Antibody Fv variants against a trafficking protein particle complex subunit

The binder covered a largely helical surface, with adjoining loops and strand residues, on a trafficking protein particle complex subunit from Stramenopiles. This surface mixed hydrophobic side chains with polar and charged ones. All structures and binding effects described here were computed, and none was tested experimentally.

Target sequence: MLHSLYIINKAGGLIYQQDLSPAAPKLSSNDHLRLGSTFHSMHAIAALAAPTNSGGIDSLETGTFRLQCLQTPTGIKFFITAALGTHDLDVALQTVYELYVDYVLKLFC

Starting antibody Fv: VH: EVQLVQSGAEVKKPGSSVKVSCKASGYTFTYEYIHWVRQAPGQGLEWIGEIYLYKGTAKYNQKFKDRATLTVDKSTSTAYMELSSLRSEDTAVYYCARLVFRNFTFLLDVWGQGTLVTVSS VL: DIQMTQSPSSVSASVGDRVTITCKASQSIDDILAWYQQKPGKSPKLLIYKGGIRASGVPSRFSDSGSGTDFTLTISSLQPEDFATYFCQQDYDSPLTFGGGTKVEIK

A model of the two together, with the target as the first chain:
């Protein structure tokens, strides 16, 4: 079950947030901002700590949720959160990225 | 063992400033938020603001925006709250508290022991 | 600002009593509410957060109910260590606000 989508600029600012299903845990707008900042910071710390400079977090599983990250060449980061055991987060995230490229970037270029 | 250890009690004159420290013990500040809350004698709790430790960016209760300053020193894992232009009604216990993400929610899990600030002439 | 109104301001109770404390928000805060216990001279301690989740180490006699604007904290069988002041708190919208507190005293 998908939970939420976060799109974060390279400075760590939350550009967009959307719950992807009714099963998404409810968070306030303040909490969404905080979570976006937290995901950005965790990604940055992971990139510094990686033995091979992996470029941050690709995926993460906690005791309560899964997280998948896609980072664009321009430093925009897409995070999808989901329930444990959710499949194909990478496929879902790639689809979101293709929509972003096709509609957001092309409209403004 | 995770703790927040605050600086000791202070007695201040009206018009002066106070700076309270809040040092992490048992962990290093990374991507958490530190909230500052005060409690006047016999009163409830009042939120002053929060600071995001990773970037050092702060958000304030409008009541305190012109007098409060939140800072962090990541090298020492210490957060600071400074309150200027002190008045007698600023007499309170000042708490720091850590905001963490657990069970897909944010919660204030660890509180400092409190710092009594007394403002009297 | 979201106002949090707690009642009663105090209650006198005996060990074994059921104690109920109410908290009303001035607007809907969904289930984004927390409860704290504070003993004299001590810092607040988190009891229950969003959706009735008990914090680590909090006994099952503590529970809450409600959503939207009306919330209750229940202590099903009061113990000697439960004599304290209890606060509700919202962080649905800034500024973060607390209820005025309910003091639970020995009868």
């Amino acid at each position: 079950m998908l939970h939420s989508l976060y799109i974060i600029n390279k400075a760590g600012g939350l550009i967009y947030q959307q719950d992807l299903s009714p099963a998404a845990p409810k968070l306030s707008s303040n909490d969404h901002l905080r979570l976006g900042s937290t995901f950005h910071s965790m990604h940055a710390i992971a990139a510094l700590a990686a033995p091979t400079n992996s470029g941050g977090i690709d995926s993460l599983e906690t005791g309560t949720f899964r997280l998948q990250c896609l980072q664009t060449p321009t430093g925009i980061k897409f995070f999808i959160t989901a329930a444990l055991g959710t499949h194909d987060l990478d496929v879902a995230l790639q689809t979101v990225y293709e929509l972003y490229v096709d509609y957001v970037l092309k409209l403004f270029c | 063992e995770v703790q927040l250890v605050q600086s000791g009690a202070e007695v201040k004159k009206p018009g002066s400033s106070v700076k309270v420290s809040c040092k992490a013990s048992g962990y290093t500040f990374t991507y958490e938020y530190i909230h500052w809350v005060r409690q006047a004698p016999g009163q409830g709790l009042e939120w002053i603001g929060e600071i995001y430790l990773y970037k050092g960016t702060a958000k304030y209760n409008q009541k305190f925006k012109d007098r409060a300053t939140l800072t962090v020193d990541k090298s020492t894992s210490t957060a600071y709250m400074e309150l200027s232009s002190l008045r007698s009604e600023d007499t309170a216990v000042y708490y720091c508290a850590r905001l963490v993400f657990r069970n897909f929610t944010f919660l204030l899990d660890v509180w400092g022991q409190g710092t009594l600030v007394t403002v009297s002439s | 600002d979201i106002q949090m109104t707690q009642s009663p301001s105090s209650v006198s109770a005996s060990v074994g009593d059921r104690v109920t404390i109410t908290c009303k928000a001035s607007q809907s805060i969904d289930d984004i509410l927390a409860w704290y216990q504070q003993k004299p001279g001590k810092s607040p301690k988190l009891l229950i957060y969003k959706g009735g989740i008990r914090a680590s180490g909090v006994p099952s006699r503590f529970s809450d109910s409600g959503s939207g604007t009306d919330f209750t904290l229940t202590i099903s069988s009061l113990q000697p260590e439960d004599f304290a002041t209890y606060f509700c708190q919202q962080d649905y919208d800034s500024p973060l606000t607390f209820g005025g507190g309910t003091k639970v005293e020995i009868k």

Residues were numbered sequentially along each chain, not by an antibody convention, and binder residues were labeled heavy or light. Each trial was built on the current lead, initially the starting design, and compared with it.

Trial 1 introduced heavy F106->L in CDR-H3, and the predicted result was a large loss of binding. The phenylalanine had rested against target D31, R34 and L35 on the helical face. With leucine, the antibody could not be placed reliably on the target. Leucine is hydrophobic but smaller and branched, which suggested that this site needed the broad surface of a ring. The edit was dropped.

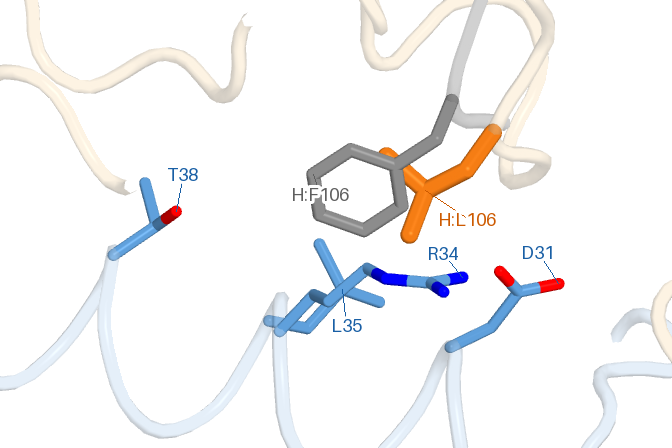
Heavy F106->L is shown beside target D31, R34, L35 and T38, with the old side chain in gray, the new one in orange and target residues in blue. Here and below, any dashes link polar atoms that lie close in one sampled model; the text goes by what most predictions agree on, which may be fewer bonds.

In trial 2, the variant with light K50->G in CDR-L2 and light D91->L in CDR-L3 was, by the model's reckoning, a much weaker binder than the current lead. The lysine had packed against target K26 and hydrogen-bonded to its backbone. The aspartate had formed a salt bridge with target R34 and, through its own backbone, a hydrogen bond to target S28. Both charges were removed and no dependable binding arrangement emerged. Neither edit could be blamed alone, and neither was kept.

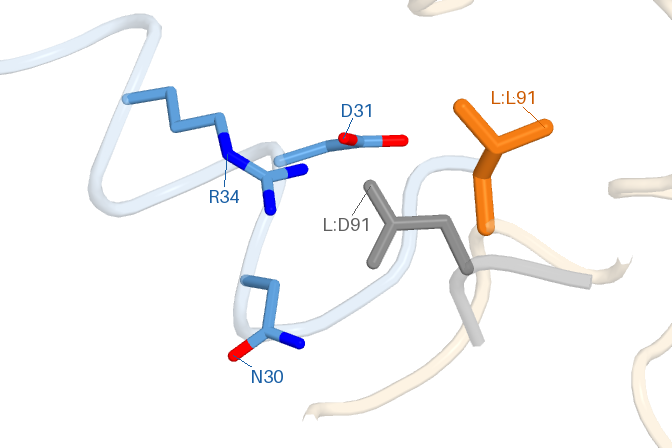
Light D91->L is shown near target N30, D31 and R34, with the variant laid onto the earlier design's pose.

Trial 3 paired heavy T30->F in CDR-H1 with light D91->Y, and the computed effect was strongly unfavorable. The threonine had made no lasting contact with the target, whereas the light-chain edit put a bulky neutral ring in place of a charged partner of target R34. That made the light edit the likelier cause, although the complex was too uncertain to show new contacts. Both were discarded.

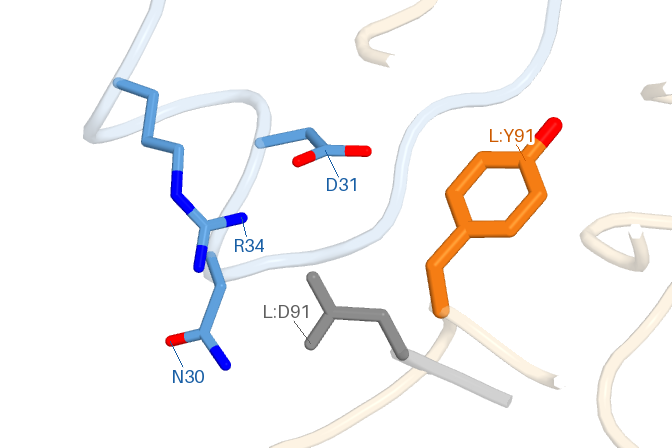
Light D91->Y is shown with target N30, D31 and R34.

For trial 4, modeling suggested that heavy F106->R greatly loosened binding. No trustworthy placement was obtained. Arginine might in principle have paired with target D31, but it also brought a positive charge toward target R34 and removed the ring that covered target L35. As with leucine, lost aromatic packing was a plausible explanation, and the phenylalanine stayed.

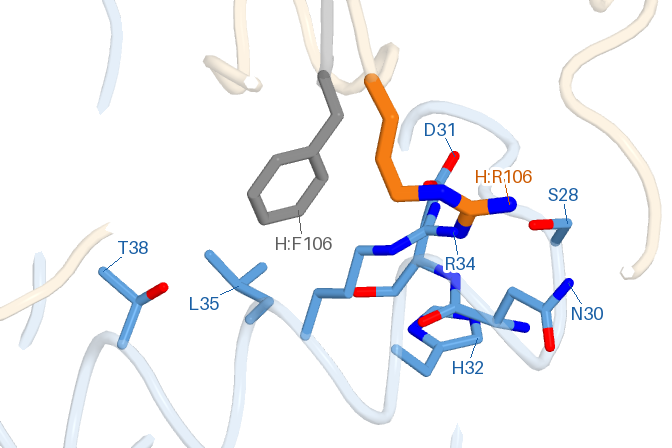
Heavy F106->R is overlaid on the earlier design's pose among target residues including D31, R34 and L35.

In trial 5, the predicted affinity of the light D91->G variant came out far behind that of the current lead. Its position on the target was unresolved. This single edit indicated that the aspartate was valuable despite lying close to the like charge of target D31. Its salt bridge with target R34 probably outweighed that repulsion, though glycine could also have made the loop too flexible. The aspartate was retained.

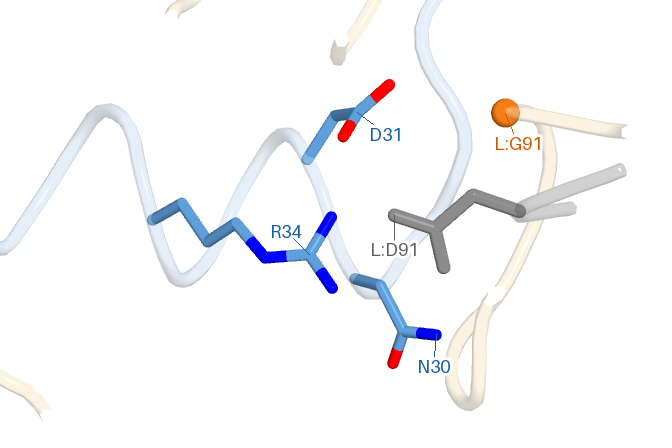
Light D91->G is overlaid on the earlier design's pose beside target N30, D31 and R34.

Trial 6, heavy F104->H in CDR-H3, seemed roughly neutral for binding in the model. The phenylalanine had nestled among target P25, L27, L35, F65 and T81, while the smaller, more polar histidine kept only target P25. Heavy F101 also lost its packing with target F65, as did light K50 with target K26, and heavy Y33 gained a hydrogen bond to the backbone of target R34. The contacts did not readily explain why so much lost packing cost so little. The current lead was unchanged.

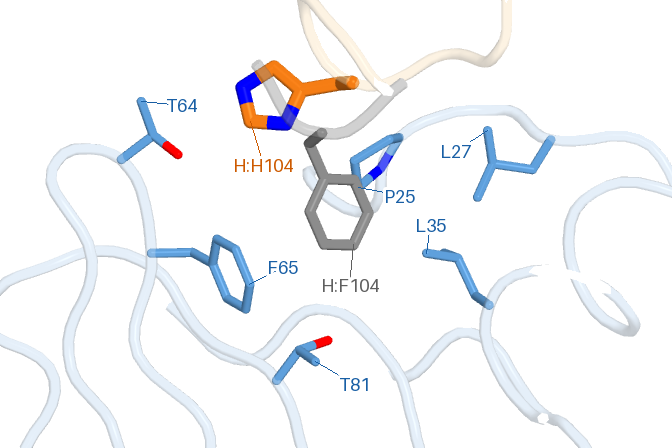
Heavy F104->H is shown with target P25, L27, L35, T64, F65 and T81.

In trial 7, the binder took on light I32->Y in CDR-L1 and light D91->N, and the expected result was a severe loss of binding. The isoleucine had lain against target L27 and S28, where a tyrosine may have been too large. Asparagine preserved the approximate shape of aspartate but lacked the charge for a salt bridge with target R34. With two edits and no reliable complex, these explanations could not be separated. Neither edit was carried forward.

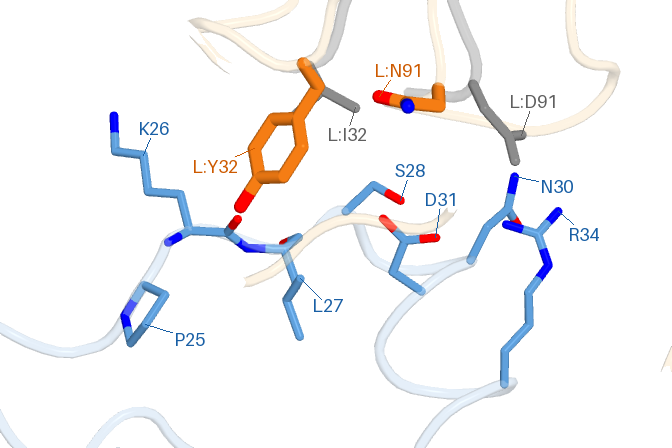
Light I32->Y and light D91->N are overlaid on the earlier design's pose near target residues including L27, S28, D31 and R34.

Trial 8 combined heavy Y31->W in CDR-H1 with heavy F104->Y, and the model rated the variant a much stronger binder than the current lead. Heavy W31 packed against target T38, M42 and I45, as the tyrosine had, but lacked its contact with target S41. Heavy Y104 kept target P25, L27, F65 and T81, exchanged target L35 for H3, and added a hydrogen bond to target T81. Heavy F101 also reached target L27. The new hydroxyl appeared to suit a hydrophobic site with a polar edge, although this trial alone could not divide the credit. Both edits entered the current lead.

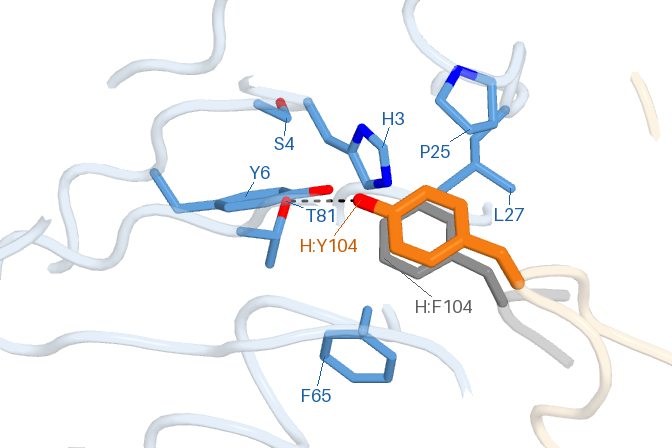
Heavy F104->Y is shown among target residues including H3, P25, L27, F65 and T81.

Trial 9 made the edits heavy T105->M in CDR-H3 and light I32->T, with a strongly unfavorable predicted effect. Heavy T105 had only grazed target L27, and methionine found no consistent partner. Light T32 gave up the isoleucine's packing with target L27 and S28 for a marginal contact with target K26. Reduced hydrophobic coverage of this target loop was a possible cause, but neither edit was isolated. Both were rejected.

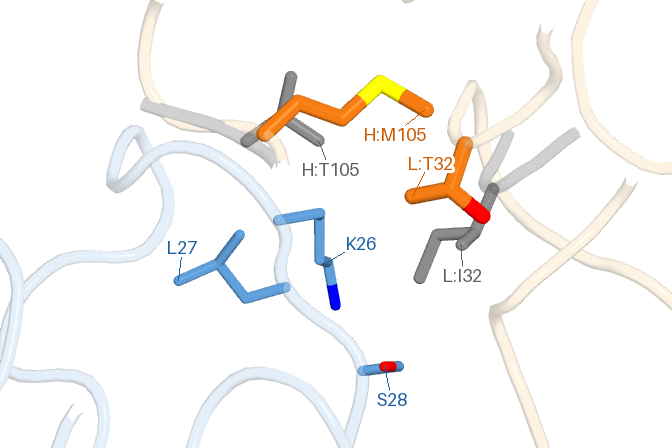
Light I32->T and heavy T105->M are shown with target K26, L27 and S28.

In trial 10, the modeled complex suggested that the reversion heavy Y104->F greatly loosened binding. Phenylalanine still met target P25, L27 and F65, but lost the packing with target H3 and T81 and the hydrogen bond to the latter. Because heavy W31 remained in place, this comparison isolated the tyrosine hydroxyl, which probably anchored the ring against the target's strand residues. Heavy Y104 was kept.

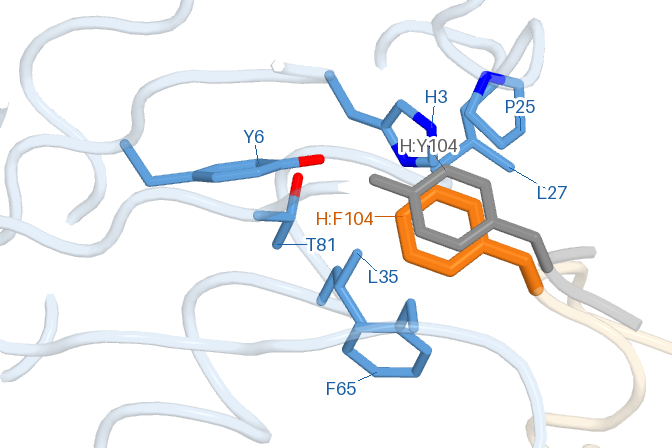
Heavy Y104->F is shown among target residues including H3, P25, L27, F65 and T81.

Trial 11 carried heavy E50->D in CDR-H2 and heavy L99->Q in CDR-H3, and its computed affinity fell far short of the current lead's. Both original residues had engaged target R34, the glutamate by a salt bridge and the leucine by packing. Aspartate kept the charge with a shorter reach, and glutamine made a nonpolar neighbor polar. Either could have disturbed the fit around the arginine, but no credible bound structure was available to show it. The pair was dropped.

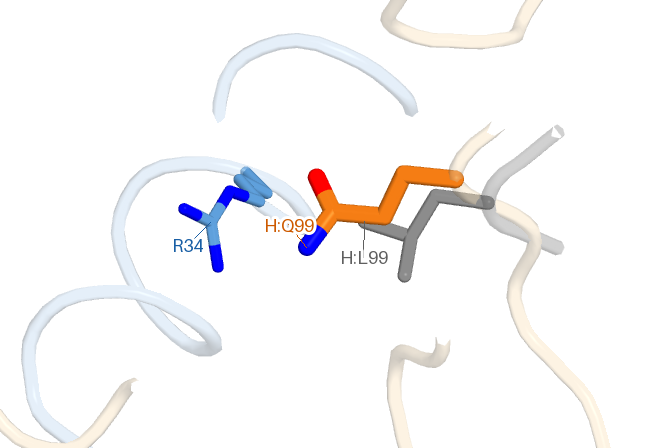
Heavy L99->Q is shown beside target R34.

Trial 12 introduced heavy E50->R together with light Y92->I in CDR-L3, and the predicted result was a large loss of binding. The tyrosine had only brushed target S28 and N30, while the heavy-chain edit replaced an acidic partner of target R34 with another positive charge. Repulsion was the more plausible cause, although the edits were not separated and the binding geometry was uncertain. Neither was retained.

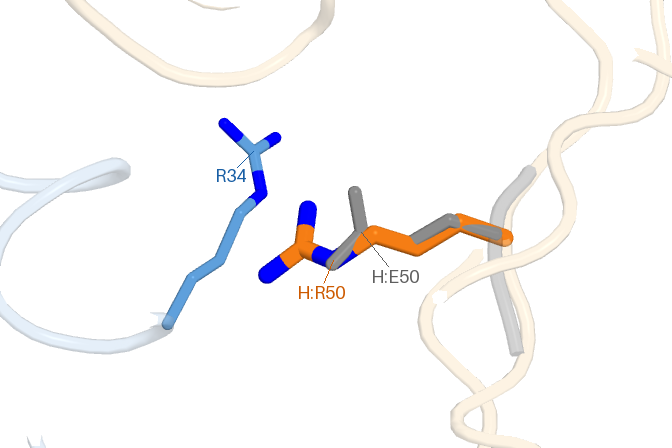
Heavy E50->R is overlaid on the earlier design's pose beside target R34.

In trial 13, the heavy Y52->A variant in CDR-H2 was, by the model's estimate, a stronger binder than the current lead. The tyrosine had packed against target S37 and hydrogen-bonded to its backbone and to target S41, whereas alanine scarcely reached target S37. Its neighbors gained contacts, however: heavy Y33 formed a hydrogen bond to target S37, heavy Y54 packed against target A44, and heavy K55 against target H40. Removing the bulky ring may have let these loops settle more closely on the helix. The edit joined the current lead.

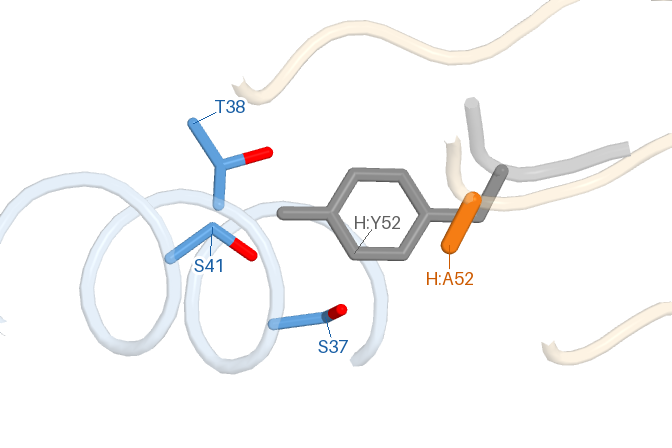
Heavy Y52->A is shown with target S37, T38 and S41.

Trial 14 paired heavy H35->W in CDR-H1 with light D91->R, and the modeled effect was strongly unfavorable. The histidine's faint contact with target R34 disappeared with tryptophan. Light R91 kept the backbone hydrogen bond to target S28 and formed a salt bridge with target D31, but now set a positive charge beside target R34. Together with the other substitutions of light D91, this suggested that pairing with the target's arginine mattered more than pairing with its aspartate, though the tryptophan's bulk may have contributed. Both edits were discarded.

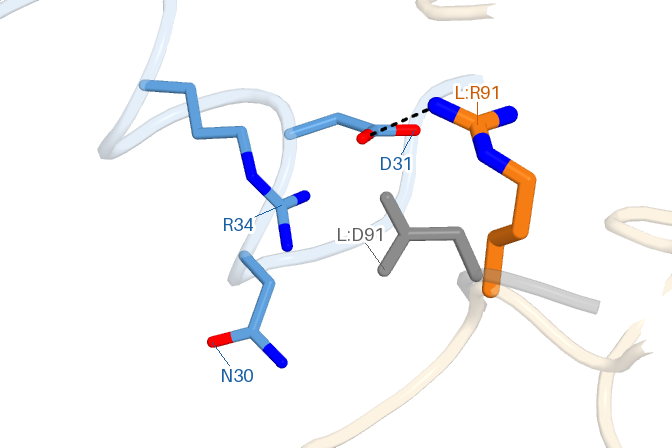
Light D91->R is shown with target N30, D31 and R34.

In trial 15, heavy F106->P with light Y92->F left predicted affinity far behind the current lead's. Light F92 made the same glancing contacts with target S28 and N30 as the tyrosine. The proline kept target D31 but lost target R34 and L35. Heavy F101 exchanged target L27 and F65 for target D31 and R34, heavy Y104 lost target L27, and heavy Y33 gained packing with target S37. The pattern pointed to a rearranged CDR-H3, without proving proline solely responsible. Neither edit was kept.

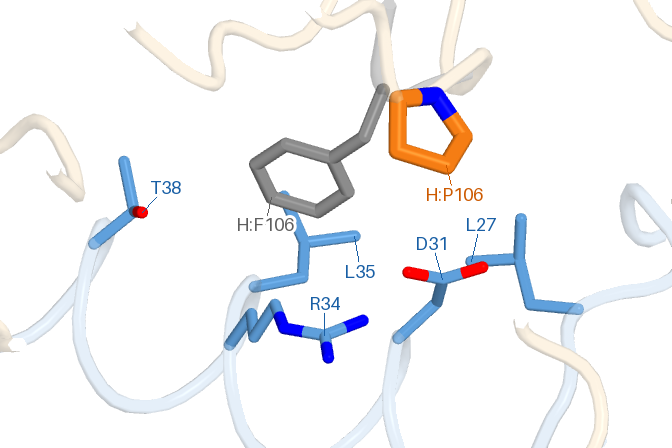
Heavy F106->P is shown with target L27, D31, R34, L35 and T38.

Trial 16, heavy Y104->W, seemed in the model to hurt binding severely. Tryptophan packed against target P25, F65 and T81, but lost target H3 and L27 and the hydrogen bond to target T81. Heavy F101 also parted from target L27 and F65, and light S94 lost its hydrogen bond to target N30. The larger ring apparently could not reproduce the hydroxyl's geometry and unsettled other contacts. The tyrosine stayed.

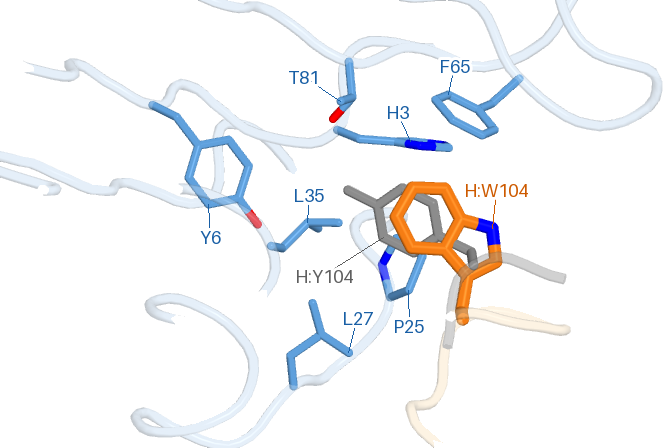
Heavy Y104->W is shown among target residues including H3, P25, L27, F65 and T81.

The best design overall was that of trial 13, carrying heavy Y31->W, Y52->A and F104->Y. Its interface was modeled with confidence, and it was predicted to bind far better than the starting design.

Final sequence: VH: EVQLVQSGAEVKKPGSSVKVSCKASGYTFTWEYIHWVRQAPGQGLEWIGEIALYKGTAKYNQKFKDRATLTVDKSTSTAYMELSSLRSEDTAVYYCARLVFRNYTFLLDVWGQGTLVTVSS VL: DIQMTQSPSSVSASVGDRVTITCKASQSIDDILAWYQQKPGKSPKLLIYKGGIRASGVPSRFSDSGSGTDFTLTISSLQPEDFATYFCQQDYDSPLTFGGGTKVEIK

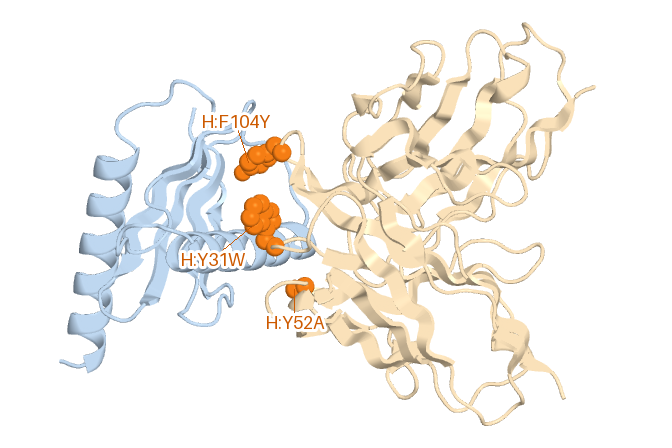
The whole final complex is shown with the target in pale blue, the binder in pale orange and the side chains that differ from the start as orange spheres.

Taken together, the predictions favored a binder that surrounded target R34, with acidic side chains at heavy E50 and light D91 and packing from heavy Y33, L99 and F106. Single edits supported the aspartate at light 91 and the aromatic ring at heavy 106, whereas the evidence for heavy E50 and L99 came only from paired edits. At the site lined by target P25, L27, F65 and T81, they favored tyrosine at heavy 104, which combined ring packing with a hydrogen bond, alongside heavy F101.

Along the helix, the preferred design had a small residue at heavy 52 and aromatic ones at heavy 31 and 54 over target S41 and I45, although no separate benefit of heavy W31 was established. It also kept light I32 and K50 against the target loop from K26 to S28. The predictions argued against removing acidic groups or adding positive charge near target R34, giving up the ring at heavy 106, and exchanging heavy Y104 for phenylalanine or tryptophan.